# Edits to a minibinder against a DUF1883 domain-containing protein

The target was a DUF1883 domain-containing protein from Alphaproteobacteria.

Target sequence: MVTFIHDRQFLNRGDVVIVECDHQCNVRVMDDHNFEKFKQGVQHRYYGGFYRILPARIVIPNSGYWNSTLDLGSRHAHVRHAVRYLKSSHVTAA

Starting binder sequence: SEEEIDKLYQIFAKFVVDLLDAKPKDHAKLAKKYLENYGAEFDKYPELKKDIFAQGLKSAKSSGKKELAKVLKIMVKAKSFEEAEKLVEELLN

Modelled complex:
């Protein structure tokens, strides 16, 4: 089981998840179904991956509840982190 | 700056979403419109645009949207907005 930081938020398609961290880390953005699989330690689908350089910016492909997770693999360390969101409704139309 | 990068992510994320919502017949025209409006931004941050459109391409492929995937591949691969615009125009046949 991997220790992780977790934030669950309703997001619209086109919103951007921004994950900040002062250490290289795994960042995953998952729907509820795949988050349950992630917690169980089984194969799951997600957006993101391993980031040597932060912030990570992940575009939400479909509206719904999304789970953003941050972990250091099997390492256990305190990191400075933030999860924030850029809303697509605030974008000036072309 | 980081604020400028965030703003560009929002703009191009909305572009991807608009493409995903549009009918196949409108994909190339919408892409051309966005390129005309944001060509300078497209050229200024090539790794940023590549990242955003690659994320969009993944979504299009998983949704079976083959025509949209063609447009998004152009956006990922093009070295400049001018090249992207030319290749998108070729799809408008």
């Amino acid at each position: 089981m991997v220790t992780f930081i977790h934030d669950r938020q309703f997001l619209n398609r086109g919103d951007v998840v921004i994950v900040e961290c002062d250490h290289q880390c795994n960042v995953r953005v998952m729907d509820d179904h795949n988050f349950e699989k992630f917690k169980q330690g089984v194969q799951h689908r997600y957006y993101g991956g391993f980031y040597r350089i932060l912030p990570a910016r992940i575009v939400i492909p479909n509206s719904g509840y999304w789970n953003s997770t941050l972990d250091l693999g099997s390492r256990h360390a305190h990191v400075r982190h933030a999860v924030r969101y850029l809303k697509s409704s605030h974008v000036t139309a072309a | 700056s980081e604020e400028e990068i965030d703003k560009l992510y929002q703009i191009f994320a909305k572009f991807v979403v608009d493409l995903l919502d549009a009918k196949p017949k409108d994909h190339a025209k919408l892409a051309k419109k966005y390129l005309e409006n944001y060509g300078a931004e497209f050229d200024k941050y090539p790794e940023l645009k590549k990242d955003i459109f690659a994320q969009g391409l993944k979504s299009a492929k998983s949704s079976g949207k083959k025509e949209l995937a063609k447009v998004l591949k152009i956006m990922v691969k093009a070295k400049s907005f001018e090249e992207a615009e030319k290749l998108v125009e070729e799809l408008l046949n």

All structures and binding outcomes here are predictions from modeled interfaces, not measurements.

## p.Tyr9Glu + p.Lys33Tyr + p.Tyr34Glu

Applied to the starting binder, the first reference, these edits yielded a much looser predicted binder. Tyr9 had rested against target Arg57, and Tyr34 against target Ala94, which Lys33 grazed. The variant could not be placed reliably; replacing both aromatic rings with carboxylates may have removed useful packing.

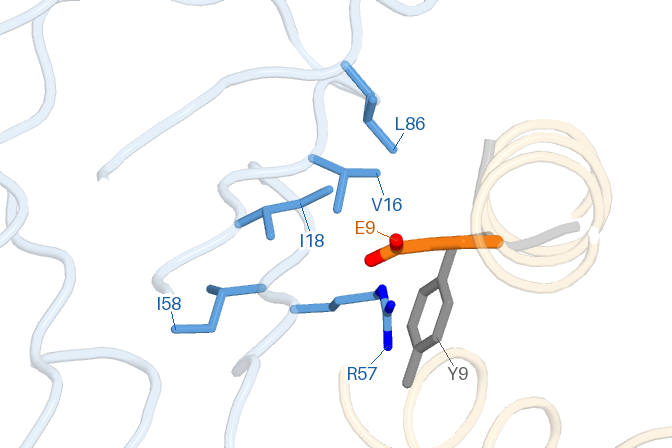
p.Tyr9Glu on the reference pose near target Val16 and Arg57, with the old side chain gray, the new one orange and target residues blue. Throughout, dashed lines are the polar contacts of just the one model drawn; the text follows the consensus of the predictions, so the two can differ.

## p.Ile5Gln + p.Val17Arg + p.Asn37Trp

This variant was predicted to grip the target far less firmly than the reference. Ile5 had brushed target Arg57, Val17 had met target Arg13 and Gly14, and Asn37 had met target Ala94. No dependable pose emerged. Repulsion between the new arginine and Arg13 was one possible cause.

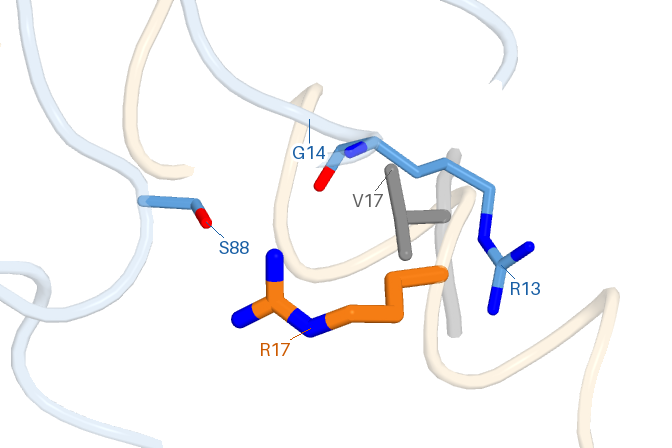
p.Val17Arg on the reference pose near target Arg13 and Gly14.

## p.Gln10Phe + p.Asp21Tyr + p.Ile52Phe

With these edits included, the binder was expected to underperform the reference. Gln10 had hydrogen-bonded to the target's Lys87 backbone, Asp21 had formed a salt bridge with target Arg13, and Ile52 had skimmed target Val59. The new rings added bulk and removed a charge, but the uncertain pose left the cause open.

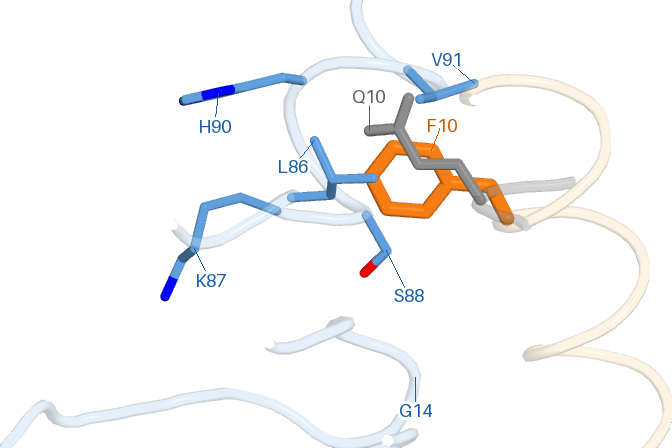
p.Gln10Phe near target Leu86, Lys87 and Val91.

## p.Ala13Ile

Under this edit, predicted binding was far worse. Ala13, in the binder's first helix, had sat against target Val59. With isoleucine no reliable complex was found, suggesting that there was room for little more than a methyl group.

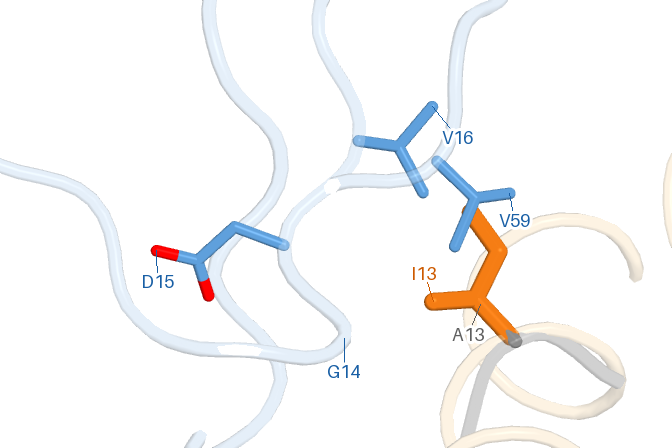
p.Ala13Ile on the reference pose near target Val16 and Val59.

## p.Glu2Gln + p.Asp6His + p.Ile11Phe + p.Asp21Asn

These edits greatly weakened modeled binding. Glu2 had paired with target Arg57, Asp6 with Arg57 and Arg84, and Asp21 with Arg13, while Ile11 grazed target Val91. Stripping acids from this arginine-rich surface plausibly explained why no trustworthy pose remained.

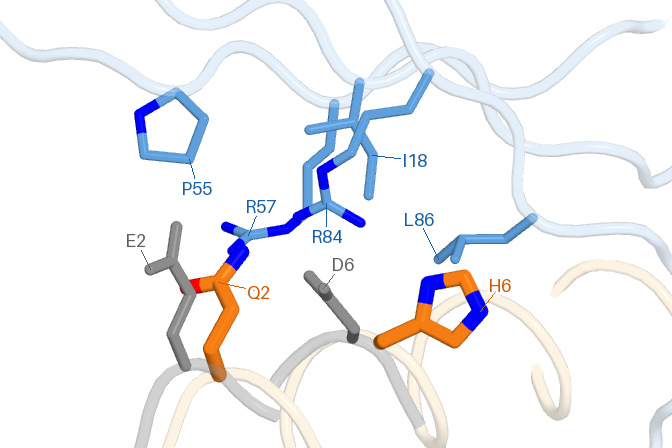
p.Asp6His and p.Glu2Gln on the reference pose near target Arg57 and Arg84.

## p.Ile5Glu + p.Tyr9Phe + p.Lys33Arg + p.Leu35Tyr

Together, these edits yielded a tighter predicted binder, which became the reference. Glu5 formed a salt bridge with target Arg57, which isoleucine had only brushed. Phe9 kept tyrosine's contact with Arg57 and also reached the hydrophobic strand residues Val16 and Val59 of the target. Arg33 hydrogen-bonded to the target's Ala94 backbone, whereas position 35 stayed off the interface. Charge pairing and broader packing may both have contributed.

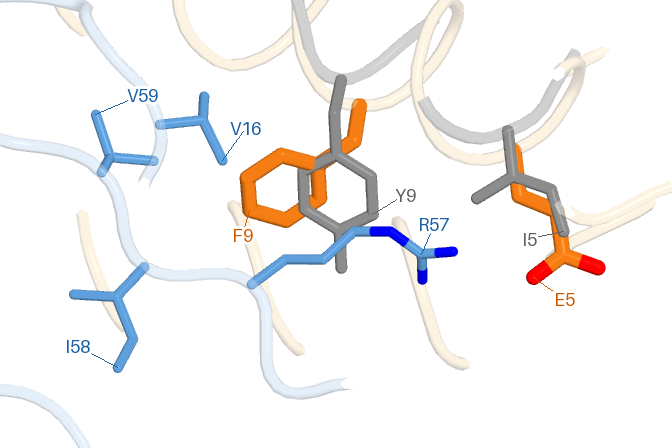
p.Tyr9Phe and p.Ile5Glu near target Val16, Arg57 and Val59.

## p.Asp6Gln

This edit gave a binder predicted to hold the target much less firmly. Asp6 had bridged target Arg57 and Arg84 while touching Leu86. Glutamine is polar but neutral, and the variant had no dependable pose, pointing to a need for negative charge here.

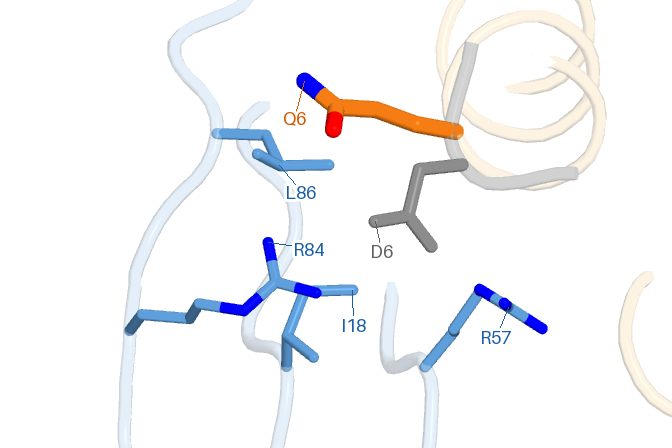
p.Asp6Gln on the reference pose near target Arg57, Arg84 and Leu86.

## p.Ala13Tyr

With tyrosine here, the binder was expected to fall far short of the reference. Alanine's contact with target Val59 gave way to an unresolved pose. As with isoleucine, the larger side chain probably kept the helix from seating.

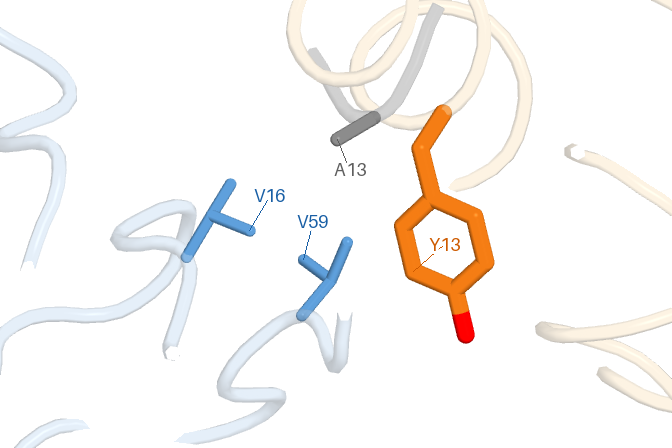
p.Ala13Tyr near target Val16 and Val59.

## p.Ala13Leu + p.Gln55Glu + p.Ser59Pro

Under these edits, computed binding was much worse. Gln55 had hydrogen-bonded to the backbone of target Arg57 and Val59, and Ser59 had grazed target Tyr47 and Pro61. The variant could not be positioned reliably. Leucine again enlarged position 13, but glutamate's inability to donate hydrogen bonds or proline's distortion of the third helix could also have mattered.

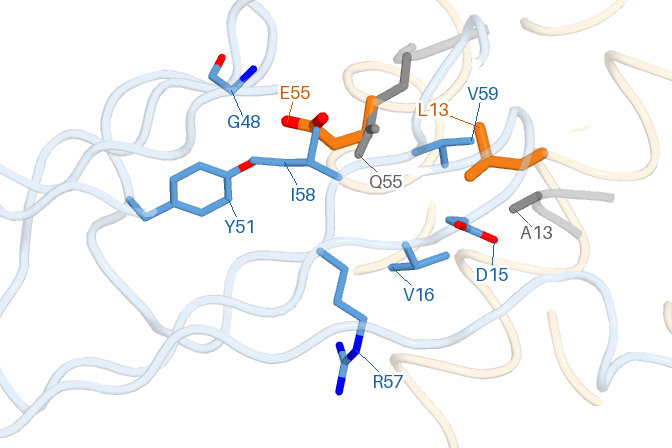
p.Gln55Glu and p.Ala13Leu on the reference pose near target Arg57 and Val59.

## p.Asp6Glu + p.Asp21Glu + p.Tyr34Gly + p.Asp51Asn

This combination sharply weakened predicted binding. Asp6 and Asp21 had held salt bridges to target arginines; Tyr34 had lightly touched target Ala93 and Ala94, and Asp51 target Arg57. Both bridging positions stayed acidic, yet no credible pose was obtained. Glycine may have destabilized the second helix.

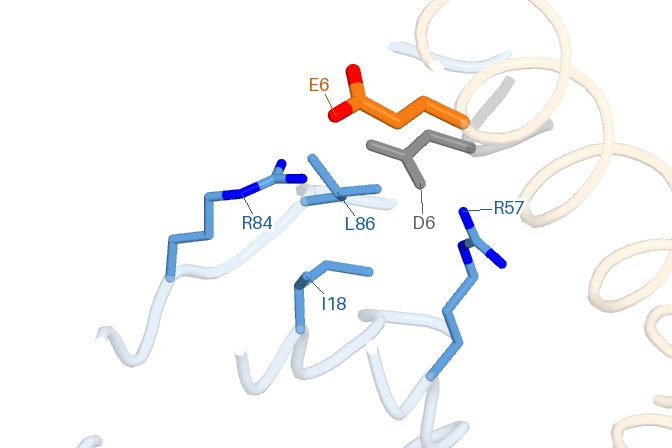
p.Asp6Glu on the reference pose near target Arg57 and Arg84.

## p.Glu5Asp + p.Asp6Glu + p.Val17Phe

These edits yielded a binder predicted to be about equivalent to the reference, which was retained. The shorter Asp5 lost the salt bridge to target Arg57. Glu6 kept its bridge to Arg84, but lost Arg57 and approached the like-charged target Glu20. Phe17 spread from target Arg13 onto Gly14, Val59 and Pro61, perhaps offsetting those losses.

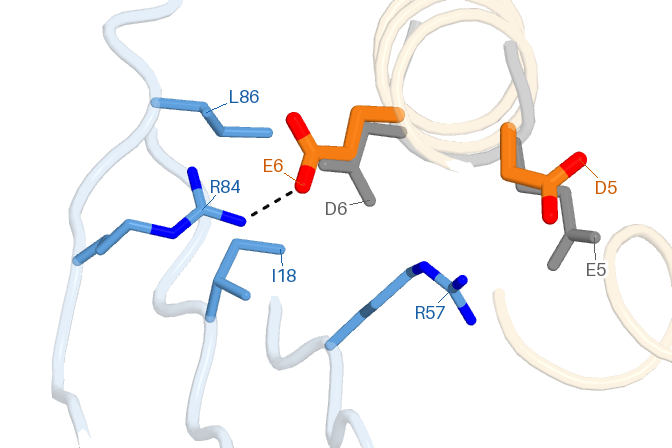
p.Asp6Glu and p.Glu5Asp near target Arg57 and Arg84.

## p.Gln55Asp

This variant was predicted to grip the target more firmly and became the reference. Asp55 kept a hydrogen bond to the target's Arg57 backbone but lost that to Val59. The pose shifted, bringing binder Phe12 and Val16 against target Val59 and binder Leu20 against target Pro61, although Asp6 lost its bridge to Arg57. The gain may have come from this new hydrophobic packing more than from aspartate's own contacts.

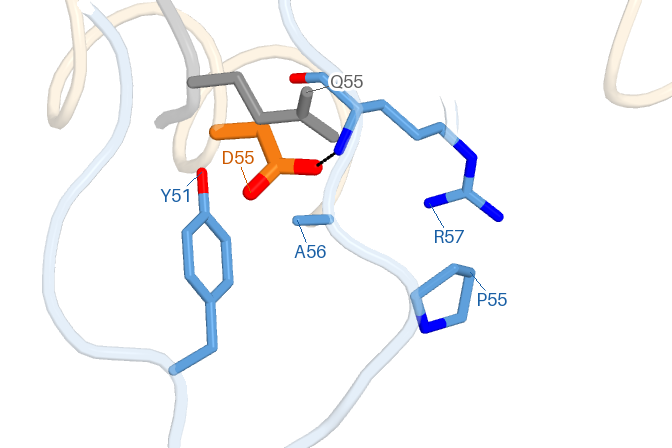
p.Gln55Asp near target Tyr51 and Arg57, with the old binder laid onto the new pose.

## p.Gln10Ala + p.Asn37Lys + p.Asp55Gln

Carrying these edits, the binder was expected to outbind the reference, and it replaced it. Ala10 gave up glutamine's contacts with target Leu86 and Lys87 but still met Val91. Lys37 hydrogen-bonded to the target's Ala94 backbone, where asparagine had lacked a steady contact. The restored Gln55 kept the bond to the Arg57 backbone, and Asp6 regained its Arg57 salt bridge. Aspartate at 55 was thus dispensable in this setting, though no single edit could be credited.

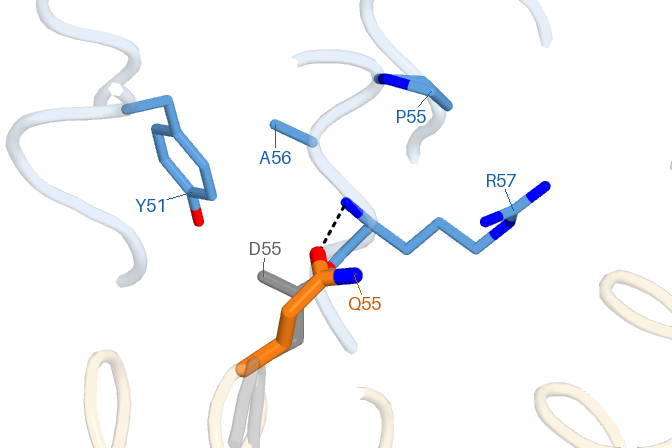
p.Asp55Gln near target Tyr51 and Arg57.

## p.Gln55Ser

Under this edit, predicted binding was essentially unaffected, and the reference stood. Serine preserved the hydrogen bond to the target's Arg57 backbone and added one to target Tyr51. The position evidently accepted polar side chains of different lengths.

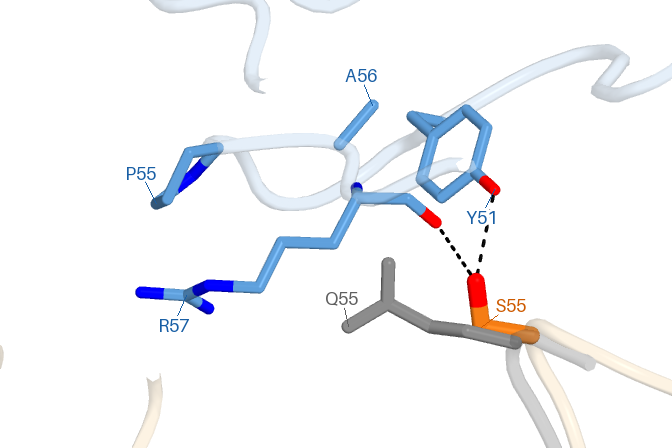
p.Gln55Ser near target Tyr51 and Arg57.

## p.Glu4Leu + p.Phe9Tyr + p.Lys37Glu + p.Lys58Gln

These edits left modeled binding about as it was and were not carried forward. Position 4 remained off the interface. Tyr9 kept phenylalanine's packing and added a hydrogen bond to the target's Arg57 backbone, while Glu37 lost the bond to Ala94. Gln58 retained lysine's contacts with the target's Gly48–Phe50 loop but not with Tyr51. Gains and losses may have canceled.

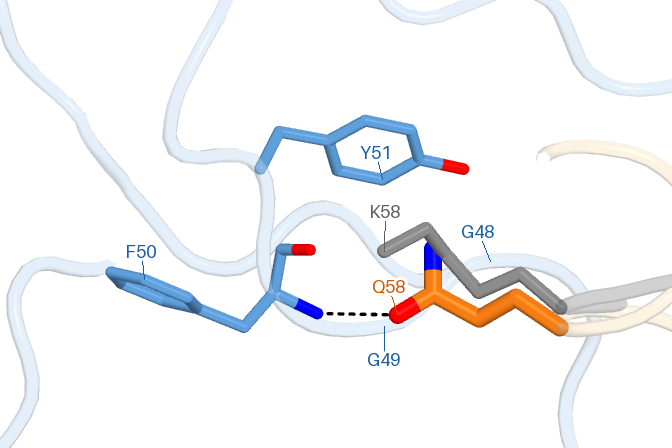
p.Lys58Gln near target Gly48, Gly49, Phe50 and Tyr51.

## p.Tyr38Ile

This edit yielded a far looser predicted binder. Tyr38 had only grazed target Ala93 and Ala94, so the loss of that contact explained little. However, the pose shifted: binder Phe12 and Val16 left target Val59, and binder Asp18 lost its salt bridge to target Arg13. The ring may have supported the arrangement of the binder's helices.

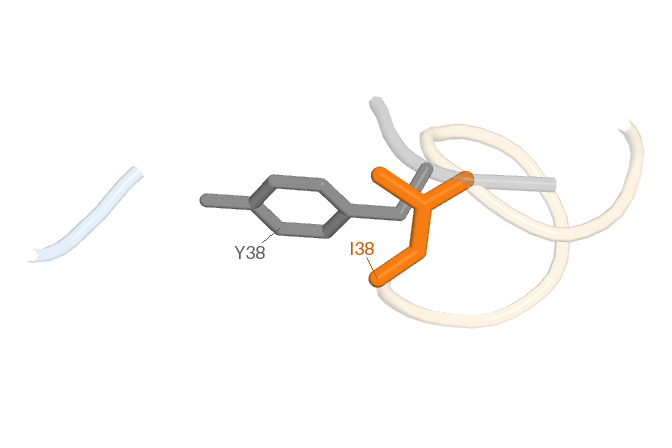
p.Tyr38Ile, with the old binder laid onto the new pose and no target residue close enough to draw.

## p.Glu2Gln + p.Glu5Gly + p.Phe12Leu + p.Lys65Val

This binder's predicted grip was far weaker than the reference's. Gln2 hydrogen-bonded to target Glu20, replacing a like-charge approach, but lost the bridge to Arg84. Gly5 lost the bridge to Arg57, and Val65 lost lysine's faint contact with target Tyr47. Leu12 did not reach target Val59, which binder Val16 also left. Both charge pairing and hydrophobic packing appeared to suffer.

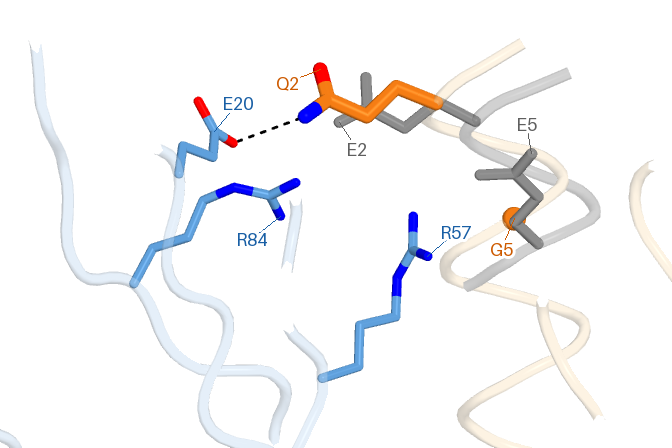
p.Glu2Gln and p.Glu5Gly near target Glu20, Arg57 and Arg84.

## p.Glu5Trp + p.Val17Trp + p.Leu20Val + p.Ser59Phe

With these edits, the binder was expected to underperform the reference by a wide margin. Trp5 lay against target Arg57 without a salt bridge. Trp17 extended to target Val59 and Pro61, while Val20 lost Pro61. Phe59 traded serine's contacts with target Tyr47 and Gly48 for Pro61. The pose shifted and binder Phe12 and Val16 left Val59, suggesting that the added bulk displaced existing packing.

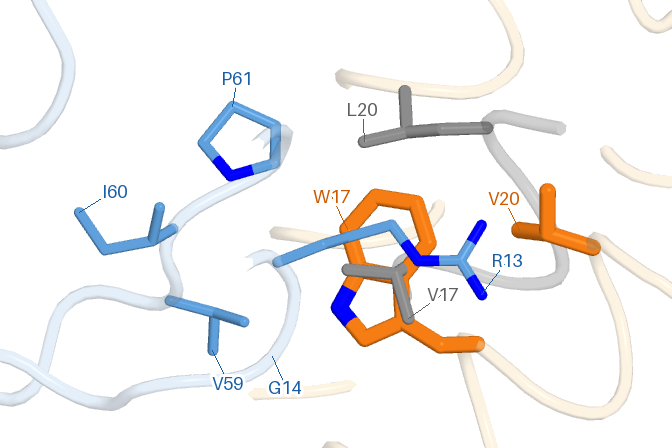
p.Val17Trp and p.Leu20Val near target Arg13, Val59 and Pro61.

## Best design and the target's preferences

The best design carried p.Ile5Glu + p.Tyr9Phe + p.Gln10Ala + p.Lys33Arg + p.Leu35Tyr + p.Asn37Lys. It was predicted to bind far better than the starting binder, with a confidently modeled interface.

Final binder sequence: SEEEEDKLFAIFAKFVVDLLDAKPKDHAKLAKRYYEKYGAEFDKYPELKKDIFAQGLKSAKSSGKKELAKVLKIMVKAKSFEEAEKLVEELLN

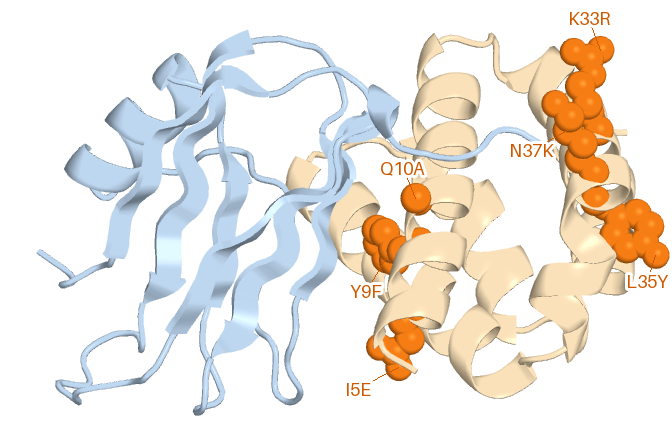
The final complex, with the target pale blue, the binder pale orange and side chains that differ from the start as orange spheres.

The predictions favored a first helix with a hydrophobic middle and acidic ends. Binder Glu2, Glu5 and Asp6 engaged target Arg57 and Arg84, while binder Asp18 and Asp21 engaged target Arg13. Between them, an aromatic residue at binder position 9, a small Ala13, and Phe12 and Val16 covered target Val59, with Leu20 against target Pro61.

On the third helix, the models accepted glutamine, serine or aspartate at binder position 55, beside the target's Arg57 backbone. Binder Lys58, Ser59, Ser62 and Ser63 supplied hydrogen bonds and packing along the target's Tyr46–Tyr51 loop.

The predictions most clearly disfavored enlarging binder Ala13, neutralizing Asp6 and replacing Tyr38 with isoleucine. Less certainly, they argued against shedding several acids at once or adding bulk that lifted the first helix from target Val59.